# Side-chain edits at the interface of a nanobody and an archaeal MarR-type protein

The target is an archaeal protein containing a MarR-type helix-turn-helix domain, and the binder is a 120-residue nanobody, numbered sequentially along its chain.

Target sequence: MLEAVIGILGRSVFPEDKLRDMVTKYKKNPEQYVRGYNLCDGEHAVIDIAKEIGVAGPTLSPILTDWKDRGIIYEVTKTGGKFYRKLYKLEEKHREQSNEDKVPKPTPTSESALAEQPEKTPSIDN

Starting nanobody: DVQLVESGGGLVQPGGSLRLSCAASGDTSDILAMGWYRQAPGKQRELVATILIEGLTYYADSVKGRFTISRDNAKNTVYLQMNSLRPEDTAVYYCNAEKQRGEYSYTLYWGQGTLVTVSS

In silico complex, binder last:
């Protein structure tokens, strides 16, 4: 019930094209952040969203804080981290691509530098 | 691809200030964020501050209000102004840069580290 009310009011204040613009403005890969926005469901922690969309957690955290400050997500109180919920789901592009199967790498050995030991000039594989 | 060189570390008394610098060179295209991490002896490396290309910043709670990250885009340099230093700020400080690679991946580049010692 509360989520339905938030979605109705959210669409009134932030029509879908305006919300999409706020989510994707200045982003080289807009769909990456549309997916990130839709993963704000109160159940994914920031680091989990970051892994799914292929950015580091410290890169995503300030973006989510900015979205919260602009009113297009809200914080949900939970143990174990900060969780956010979107106002409503944005339309994602469907998988129309040529079936090259460029599946987003969920964890290619590519990034979780938050836990990496800083040896000298360590290189983190993708 | 990207080389990072830190400077500005040293010995300082509690309550003092230091300014760290990190100059990026090489192929700096598609860098999404630069930031500072630190590692104290016997501890894991921890995030200190991050600044995104669009100017958004993030700070660890332990340094909020005392440290300021900033960026000079003309010089491809980020700075960490550290004020009101405490002994627990003693660590090797590492600069990093996050470069976007492909649609859902990135590479992190790290500097060599600069030692900050806060001691009487």
């Amino acid at each position: 019930m509360l989520e339905a009310v938030i979605g109705i009011l959210g669409r009134s204040v932030f029509p879908e094209d305006k919300l999409r613009d706020m989510v994707t403005k200045y982003k080289k890969n807009p769909e990456q952040y549309v997916r990130g926005y839709n993963l704000c469901d109160g159940e994914h922690a920031v680091i989990d969203i970051a892994k799914e969309i292929g950015v580091a957690g410290p890169t995503l955290s300030p973006i989510l804080t900015d979205w919260k400050d602009r009113g297009i997500i809200y914080e949900v109180t939970k143990t174990g981290g900060k969780f956010y919920r979107k106002l409503y789901k944005l339309e994602e592009k469907h998988r129309e691509q040529s079936n090259e199967d460029k599946v987003p790498k969920p964890t290619p050995t590519s990034e979780s530098a938050l836990a990496e030991q800083p040896e000298k000039t360590p290189s983190i594989d993708n | 691809d990207v080389q990072l060189v830190e400077s500005g570390g040293g010995l300082v008394q509690p309550g003092g200030s230091l300014r760290l610098s990190c100059a990026a060179s090489g192929d700096t295209s598609d860098i999404l964020a630069m930031g500072w991490y630190r590692q104290a002896p016997g501890k894991q490396r921890e995030l200190v501050a991050t600044i995104l290309i669009e100017g958004l910043t993030y700070y660890a709670d332990s340094v909020k209000g005392r440290f300021t990250i900033s960026r000079d885009n003309a010089k491809n340099t980020v700075y960490l102004q550290m004020n009101s230093l405490r002994p627990e700020d003693t660590a090797v400080y590492y600069c990093n840069a996050e470069k976007q690679r492909g649609e859902y991946s990135y590479t992190l580049y790290w500097g060599q580290g600069t030692l900050v010692t806060v001691s009487s």

The starting design lays CDR2 against a target helix, with Leu52, Leu56 and Tyr58 around the target's Pro62. CDR3 reaches the neighbouring target loop, Gly54 to Ala56, and the helix bearing Gln32. The binder's Asp30 and Glu54 form salt bridges with target Lys28 and Lys27, respectively. Every structure and binding effect described here is computed, not measured. Each step edits the reference, meaning the best design so far, and is compared with it.

1. The first edit is tyrosine 106 to asparagine, in CDR3, where the ring lies against target Gly54, Val55 and Ala56. Predicted binding is improved, and the variant becomes the reference. In a shifted pose, Asn106 hydrogen-bonds to target Gln32 and pairs backbone to backbone with target Gly54. A small polar residue probably lets the two loops approach more closely.

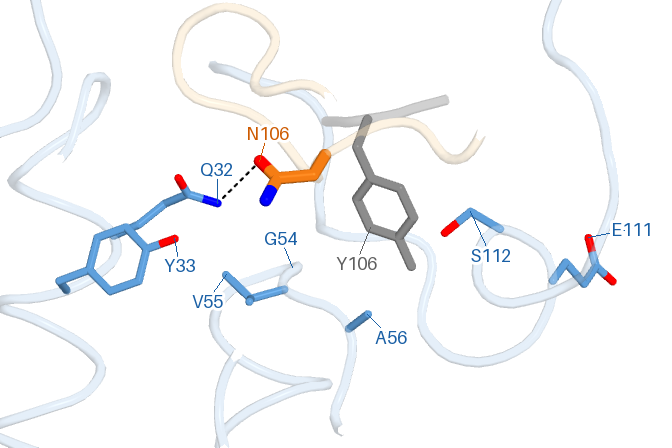
Tyrosine 106 to asparagine near target Gln32 and Gly54 to Ala56, with the old side chain gray, the new one orange and target residues blue. In every panel, a dashed line is a polar contact in that particular model; the text follows the consensus of the predictions, so the two can differ.

2. This step combines leucine 52 to isoleucine, leucine 56 to isoleucine and arginine 101 to valine. Leu52 touches target Thr59, Pro62 and Ile63, Leu56 touches target Pro62 and Asp66, and Arg101 has no stable partner. The modelled interface deteriorates. Ile52 loses target Thr59, Ile56 adds target Thr65, and Asn106 gives up its bond to target Gln32. Branching nearer the backbone may suit the helix less well, though no edit is isolated.

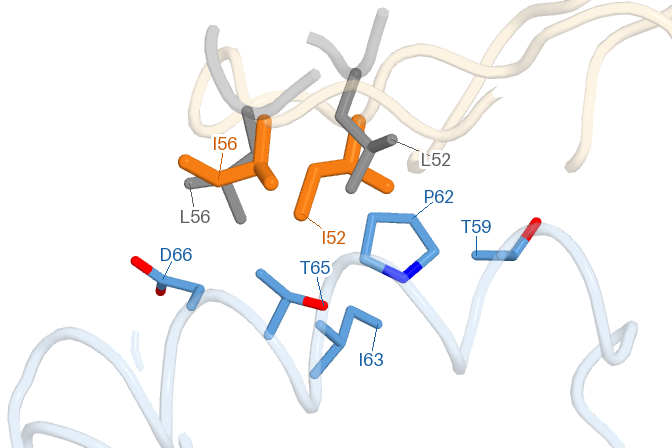
Leucines 52 and 56 to isoleucine, beside target Thr59, Pro62, Ile63, Thr65 and Asp66.

3. Tyrosine 104 to phenylalanine removes the hydroxyl from a CDR3 ring that only grazes target Gln32 and Val103. The predicted effect is negative. Phe104 packs against target Glu31, Gln32, Arg35 and Ile53, while the binder's Gln100 and Gly102 lose target Lys28 and Asn29. The hydroxyl may suit these largely polar surroundings, but the contacts give no clear explanation.

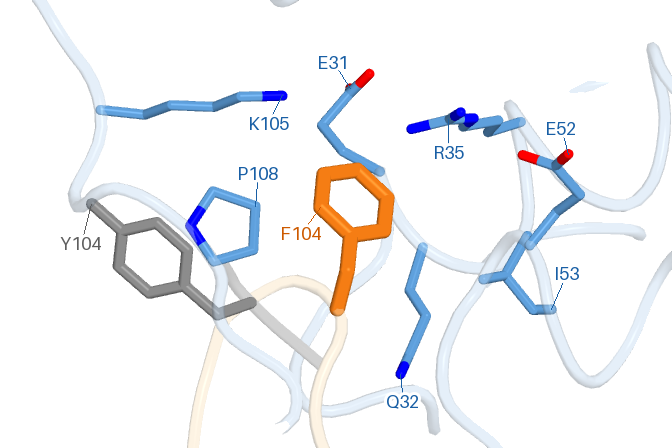
Tyrosine 104 to phenylalanine, near target Glu31, Gln32, Arg35 and Ile53.

4. Glutamate 98 to aspartate shortens a CDR3 acid that packs against, and hydrogen-bonds to, target Ala56 and Thr59. The edit is predicted to be roughly neutral and is not adopted. Asp98 keeps both hydrogen bonds, to the Ala56 backbone and to Thr59, which suggests that either length of acid can serve.

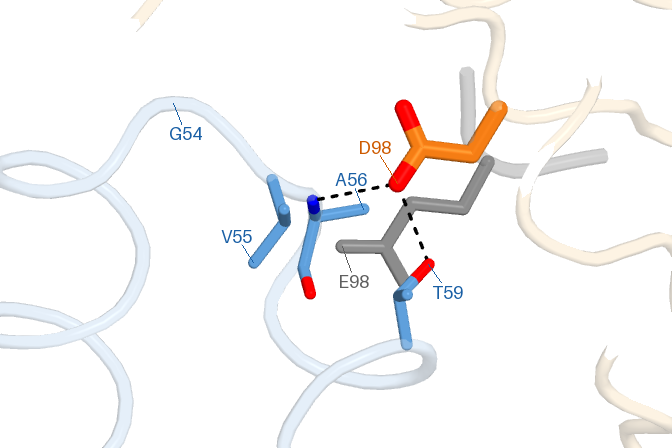
Glutamate 98 to aspartate, beside target Ala56 and Thr59.

5. In CDR2, tyrosine 58 to leucine replaces a ring resting on target Pro58, Ser61 and Pro62. The edit is expected to reduce affinity sharply. No reliable placement of the binder emerges, so the cause is uncertain, although in this reference the ring's broad contact with the prolines may matter.

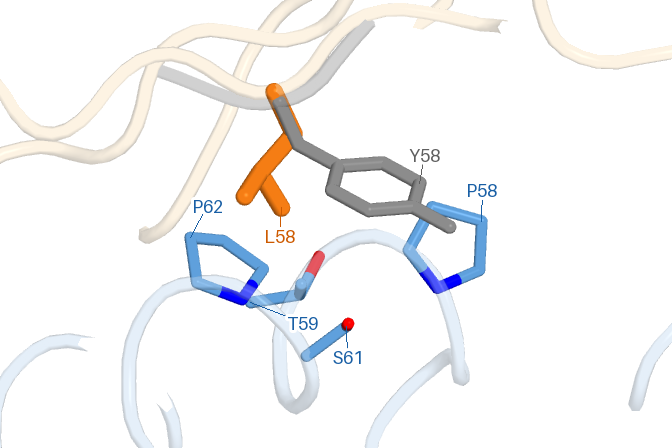
Tyrosine 58 to leucine, laid onto the earlier pose, with target Pro58, Ser61 and Pro62.

6. Leucine 56 to phenylalanine, glutamate 98 to leucine and tyrosine 109 to leucine are made together. Leu56 touches target Pro62 and Asp66, Glu98 bonds to target Ala56 and Thr59, and Tyr109 has no lasting contact. The predicted effect is strongly negative, and the complex cannot be modelled with confidence. Leucine cannot form the acid's hydrogen bonds, which is one plausible cause among the three edits.

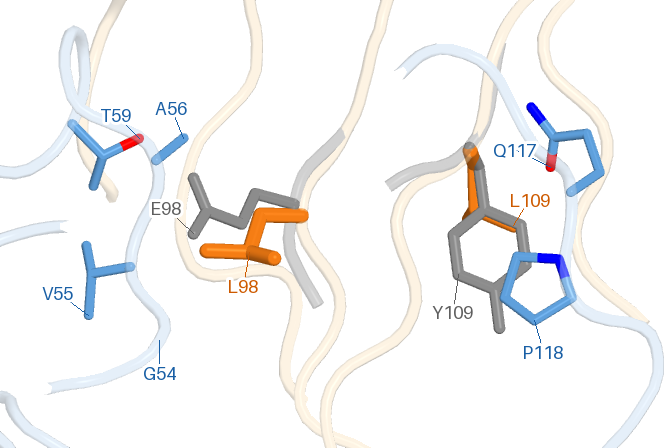
Glutamate 98 and tyrosine 109 to leucine, laid onto the earlier pose, with target Ala56, Thr59, Gln117 and Pro118.

7. CDR3 receives arginine 101 to threonine, serine 105 to leucine and leucine 108 to tyrosine. Arg101 has no steady partner, Ser105 brushes target Gly54, and Leu108 touches Ala113 in the target's tail. Predicted binding is greatly reduced. Thr101 and Leu105 make no steady contact, Tyr108 moves onto target Ala56, and the binder's Asp30 and Gln100 lose their packing on target Lys28. The added bulk may displace the binder.

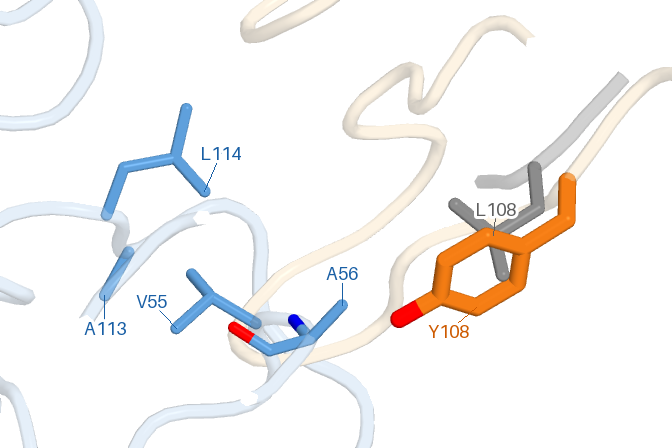
Leucine 108 to tyrosine, with target Val55, Ala56, Ala113 and Leu114.

8. Tyrosine 58 to leucine and glutamate 98 to aspartate are now joined by glutamate 103 to aspartate. Tyr58 covers target Pro58, Ser61 and Pro62, Glu98 bonds to target Ala56 and Thr59, and Glu103 skims target Asn29. The modelled interface improves, and all three edits enter the reference. Leu58 retains both prolines, Asp98 retains both hydrogen bonds, and the Asp103 backbone bonds to target Asn29. The binder's Leu32, Thr50 and Leu56 gain target Val55, Pro58 and Ile63, respectively. Given steps 4 and 5, the benefit seems to depend on context: the shorter side chains may together permit a closer fit.

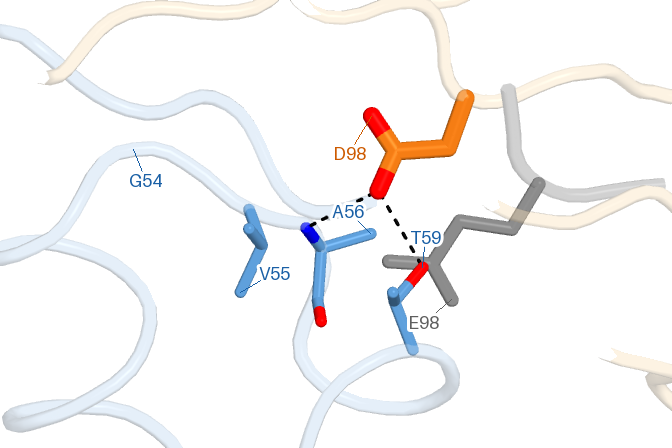
Glutamate 98 to aspartate, with target Gly54, Val55, Ala56 and Thr59.

9. The next edits are glutamate 54 to arginine, tyrosine 104 to asparagine and tyrosine 109 to aspartate. Glu54 pairs with target Lys27, Tyr104 now packs on target Gln32, Arg35 and Ile53, and Tyr109 has no steady contact. The combination is predicted to be highly deleterious, and yields no dependable pose. Placing a positive charge opposite lysine and removing the ring at 104 could each contribute.

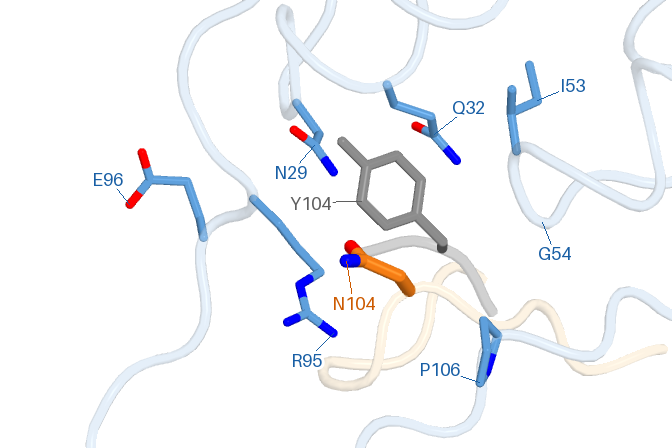
Tyrosine 104 to asparagine, laid onto the earlier pose, near target Asn29, Gln32 and Ile53.

10. Asparagine 106 to phenylalanine alters the residue lying against target Gly54 and Val55. The modelled interface deteriorates markedly. Phe106 adds target Ala56, but the binder's Asp98 loses its bond to that residue's backbone, and Leu32 and Leu47 lose target Val55 and Pro58. The ring appears to gain local contact by pushing the rest of the binder out of position.

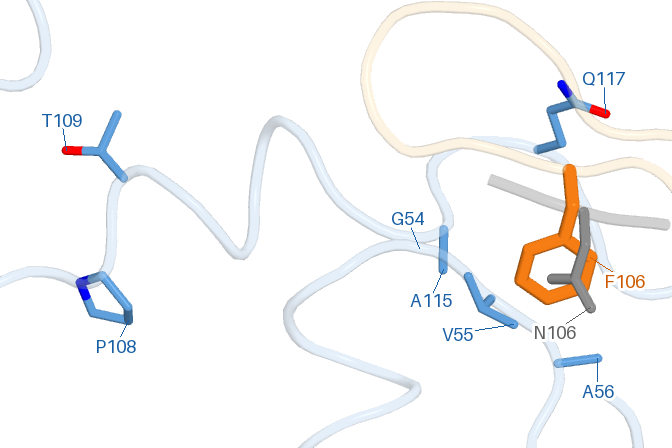
Asparagine 106 to phenylalanine, beside target Gly54, Val55 and Ala56.

11. Asparagine 106 to tryptophan puts a larger ring at the same contact with target Gly54 and Val55. Predicted binding is again greatly reduced. No trustworthy pose is found, consistent with there being little room beside this loop.

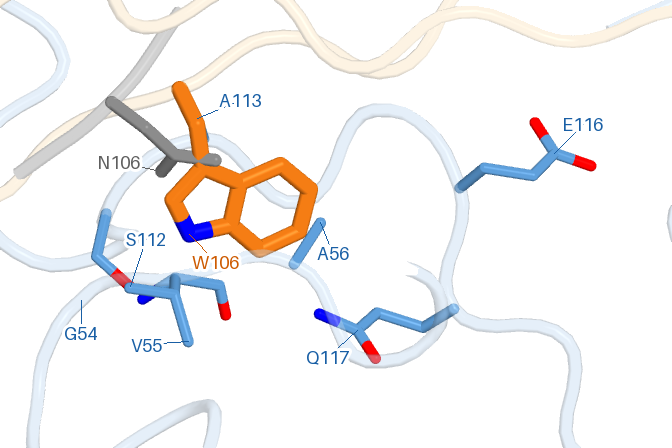
Asparagine 106 to tryptophan, with target Gly54, Val55 and Ala56.

12. Tyrosine 104 to threonine removes the ring from target Gln32, Arg35 and Ile53. This is expected to reduce affinity. Thr104 only brushes target Arg35 and Lys51 to Gly54, and the binder's Asp103 loses its bond to target Asn29. Threonine is probably too short to span this surface.

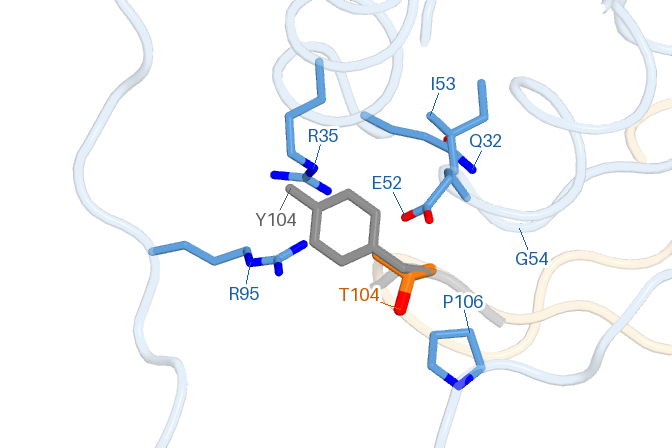
Tyrosine 104 to threonine, near target Gln32, Arg35, Glu52 and Ile53.

13. Aspartate 103 to histidine, tyrosine 104 to tryptophan and asparagine 106 to tyrosine are combined. The original residues contact, in order, target Asn29, the patch of Gln32, Arg35 and Ile53, and the Gly54 and Val55 pair. The predicted effect is negative. His103 has no stable partner, while Trp104 adds target Glu31 and Tyr106 adds target Ala56. The binder's Leu32 and Thr50 lose their packing, so the extra bulk may again disturb the fit.

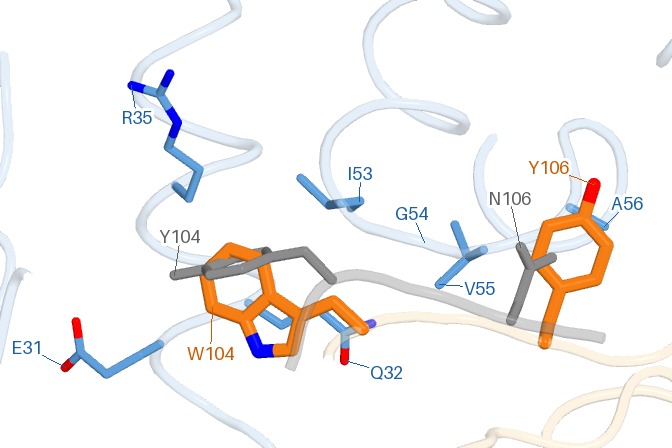
Tyrosine 104 to tryptophan and asparagine 106 to tyrosine, with target Gln32, Arg35 and Ile53 to Ala56.

14. This step makes glutamate 54 to leucine, leucine 56 to threonine and tyrosine 104 to phenylalanine. Glu54 pairs with target Lys27, Leu56 touches target Pro62, Ile63 and Asp66, and Tyr104 touches target Gln32, Arg35 and Ile53. A large reduction in affinity is expected. Leu54 trades the salt bridge for packing on target Tyr26, Thr56 loses target Ile63, and Phe104 moves to target Asn29 and Gln32. Losses at three separate sites probably add up.

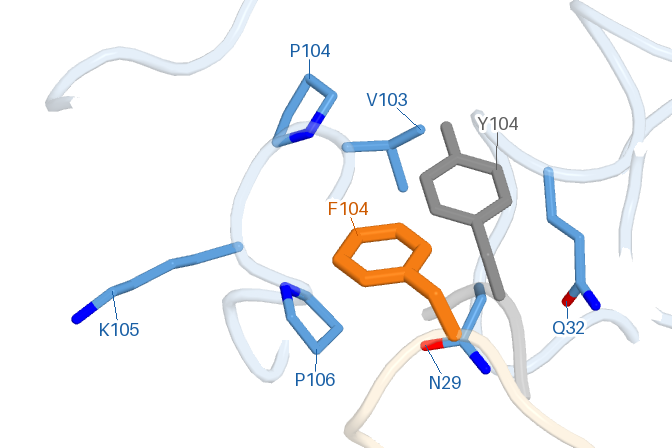
Tyrosine 104 to phenylalanine, with the old binder laid onto the new pose, near target Asn29 and Gln32.

15. Asparagine 106 to tyrosine, alone, restores the starting residue against target Gly54 and Val55. The reversal is predicted to be strongly deleterious. Tyr106 reaches target Ala56, but the binder's Leu32 leaves target Val55, and Leu47 and Thr50 leave target Pro58. Crowding is again the likely cause, although the milder loss in step 13 suggests that neighbouring residues modify it.

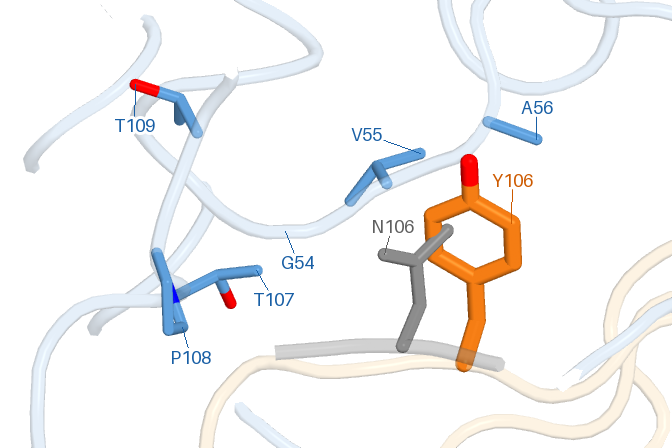
Asparagine 106 to tyrosine, beside target Gly54, Val55 and Ala56.

16. Threonine 57 to tyrosine accompanies aspartate 98 to valine and aspartate 103 to glutamine. Thr57 grazes target Pro62, Asp98 bonds to target Ala56 and Thr59, and Asp103 bonds through its backbone to target Asn29. Predicted binding falls steeply, with no credible pose. Valine's inability to accept side-chain hydrogen bonds may contribute, as with leucine in step 6.

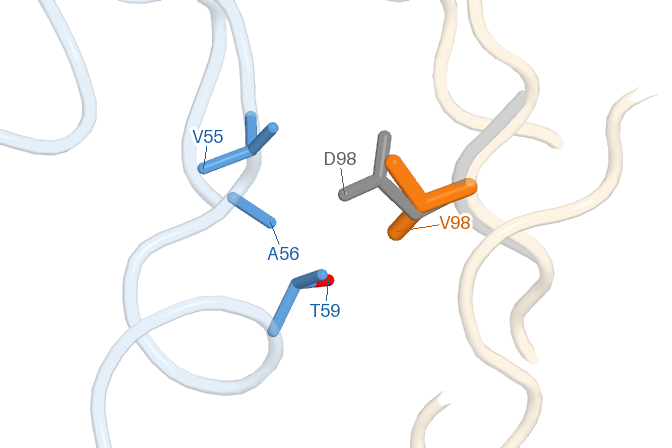
Aspartate 98 to valine, laid onto the earlier pose, with target Val55, Ala56 and Thr59.

17. Leucine 58 to lysine, aspartate 98 to tyrosine and glutamine 100 to serine are made together. Leu58 rests on target Pro58 and Pro62, Asp98 bonds to target Ala56 and Thr59, and Gln100 bonds to target Gln32. The predicted effect is severely negative, and the binder finds no reliable position. A charge against the prolines, a ring in place of the acid and a shorter reach at 100 are all possible causes.

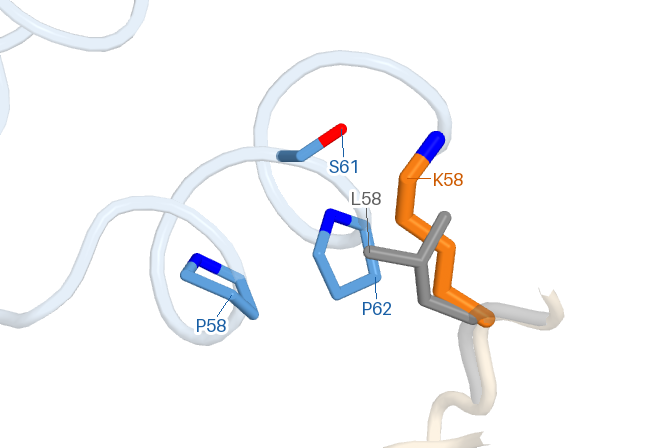
Leucine 58 to lysine, laid onto the earlier pose, with target Pro58, Ser61 and Pro62.

The best design is the reference from step 8, carrying Leu58, Asp98, Asp103 and Asn106. Its interface is modelled with confidence, and its predicted binding is greatly improved over the start.

Final nanobody: DVQLVESGGGLVQPGGSLRLSCAASGDTSDILAMGWYRQAPGKQRELVATILIEGLTLYADSVKGRFTISRDNAKNTVYLQMNSLRPEDTAVYYCNADKQRGDYSNTLYWGQGTLVTVSS

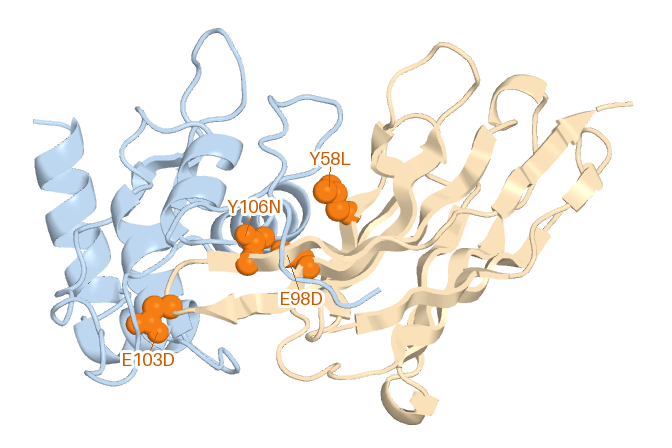
The final complex, with the target pale blue, the binder pale orange and side chains that differ from the start as orange spheres.

The predictions favor a compact, nonpolar surface against target Pro58, Thr59, Pro62 and Ile63, supplied mainly by binder leucines 47, 52, 56 and 58, with Leu58 favored only alongside Asp98 and Asp103. Beside the target loop from Gly54 to Ala56, they favor a small polar residue at binder position 106 and an acid at 98 that bonds to target Ala56 and Thr59. Binder position 104 does best as tyrosine, against target Gln32, Arg35 and Ile53. At the rim, the best design keeps Asp30 and Glu54 opposite the target's lysines and Gln100 on target Gln32, though none is tested alone.

The predictions argue most clearly against aromatic rings at binder position 106. Replacing the acid at 98 with a nonpolar or aromatic residue, or removing the acid at 54, also fares poorly, but only combined edits test these. Throughout, extra contact by one side chain tends to be disfavored when it costs packing and hydrogen bonds elsewhere.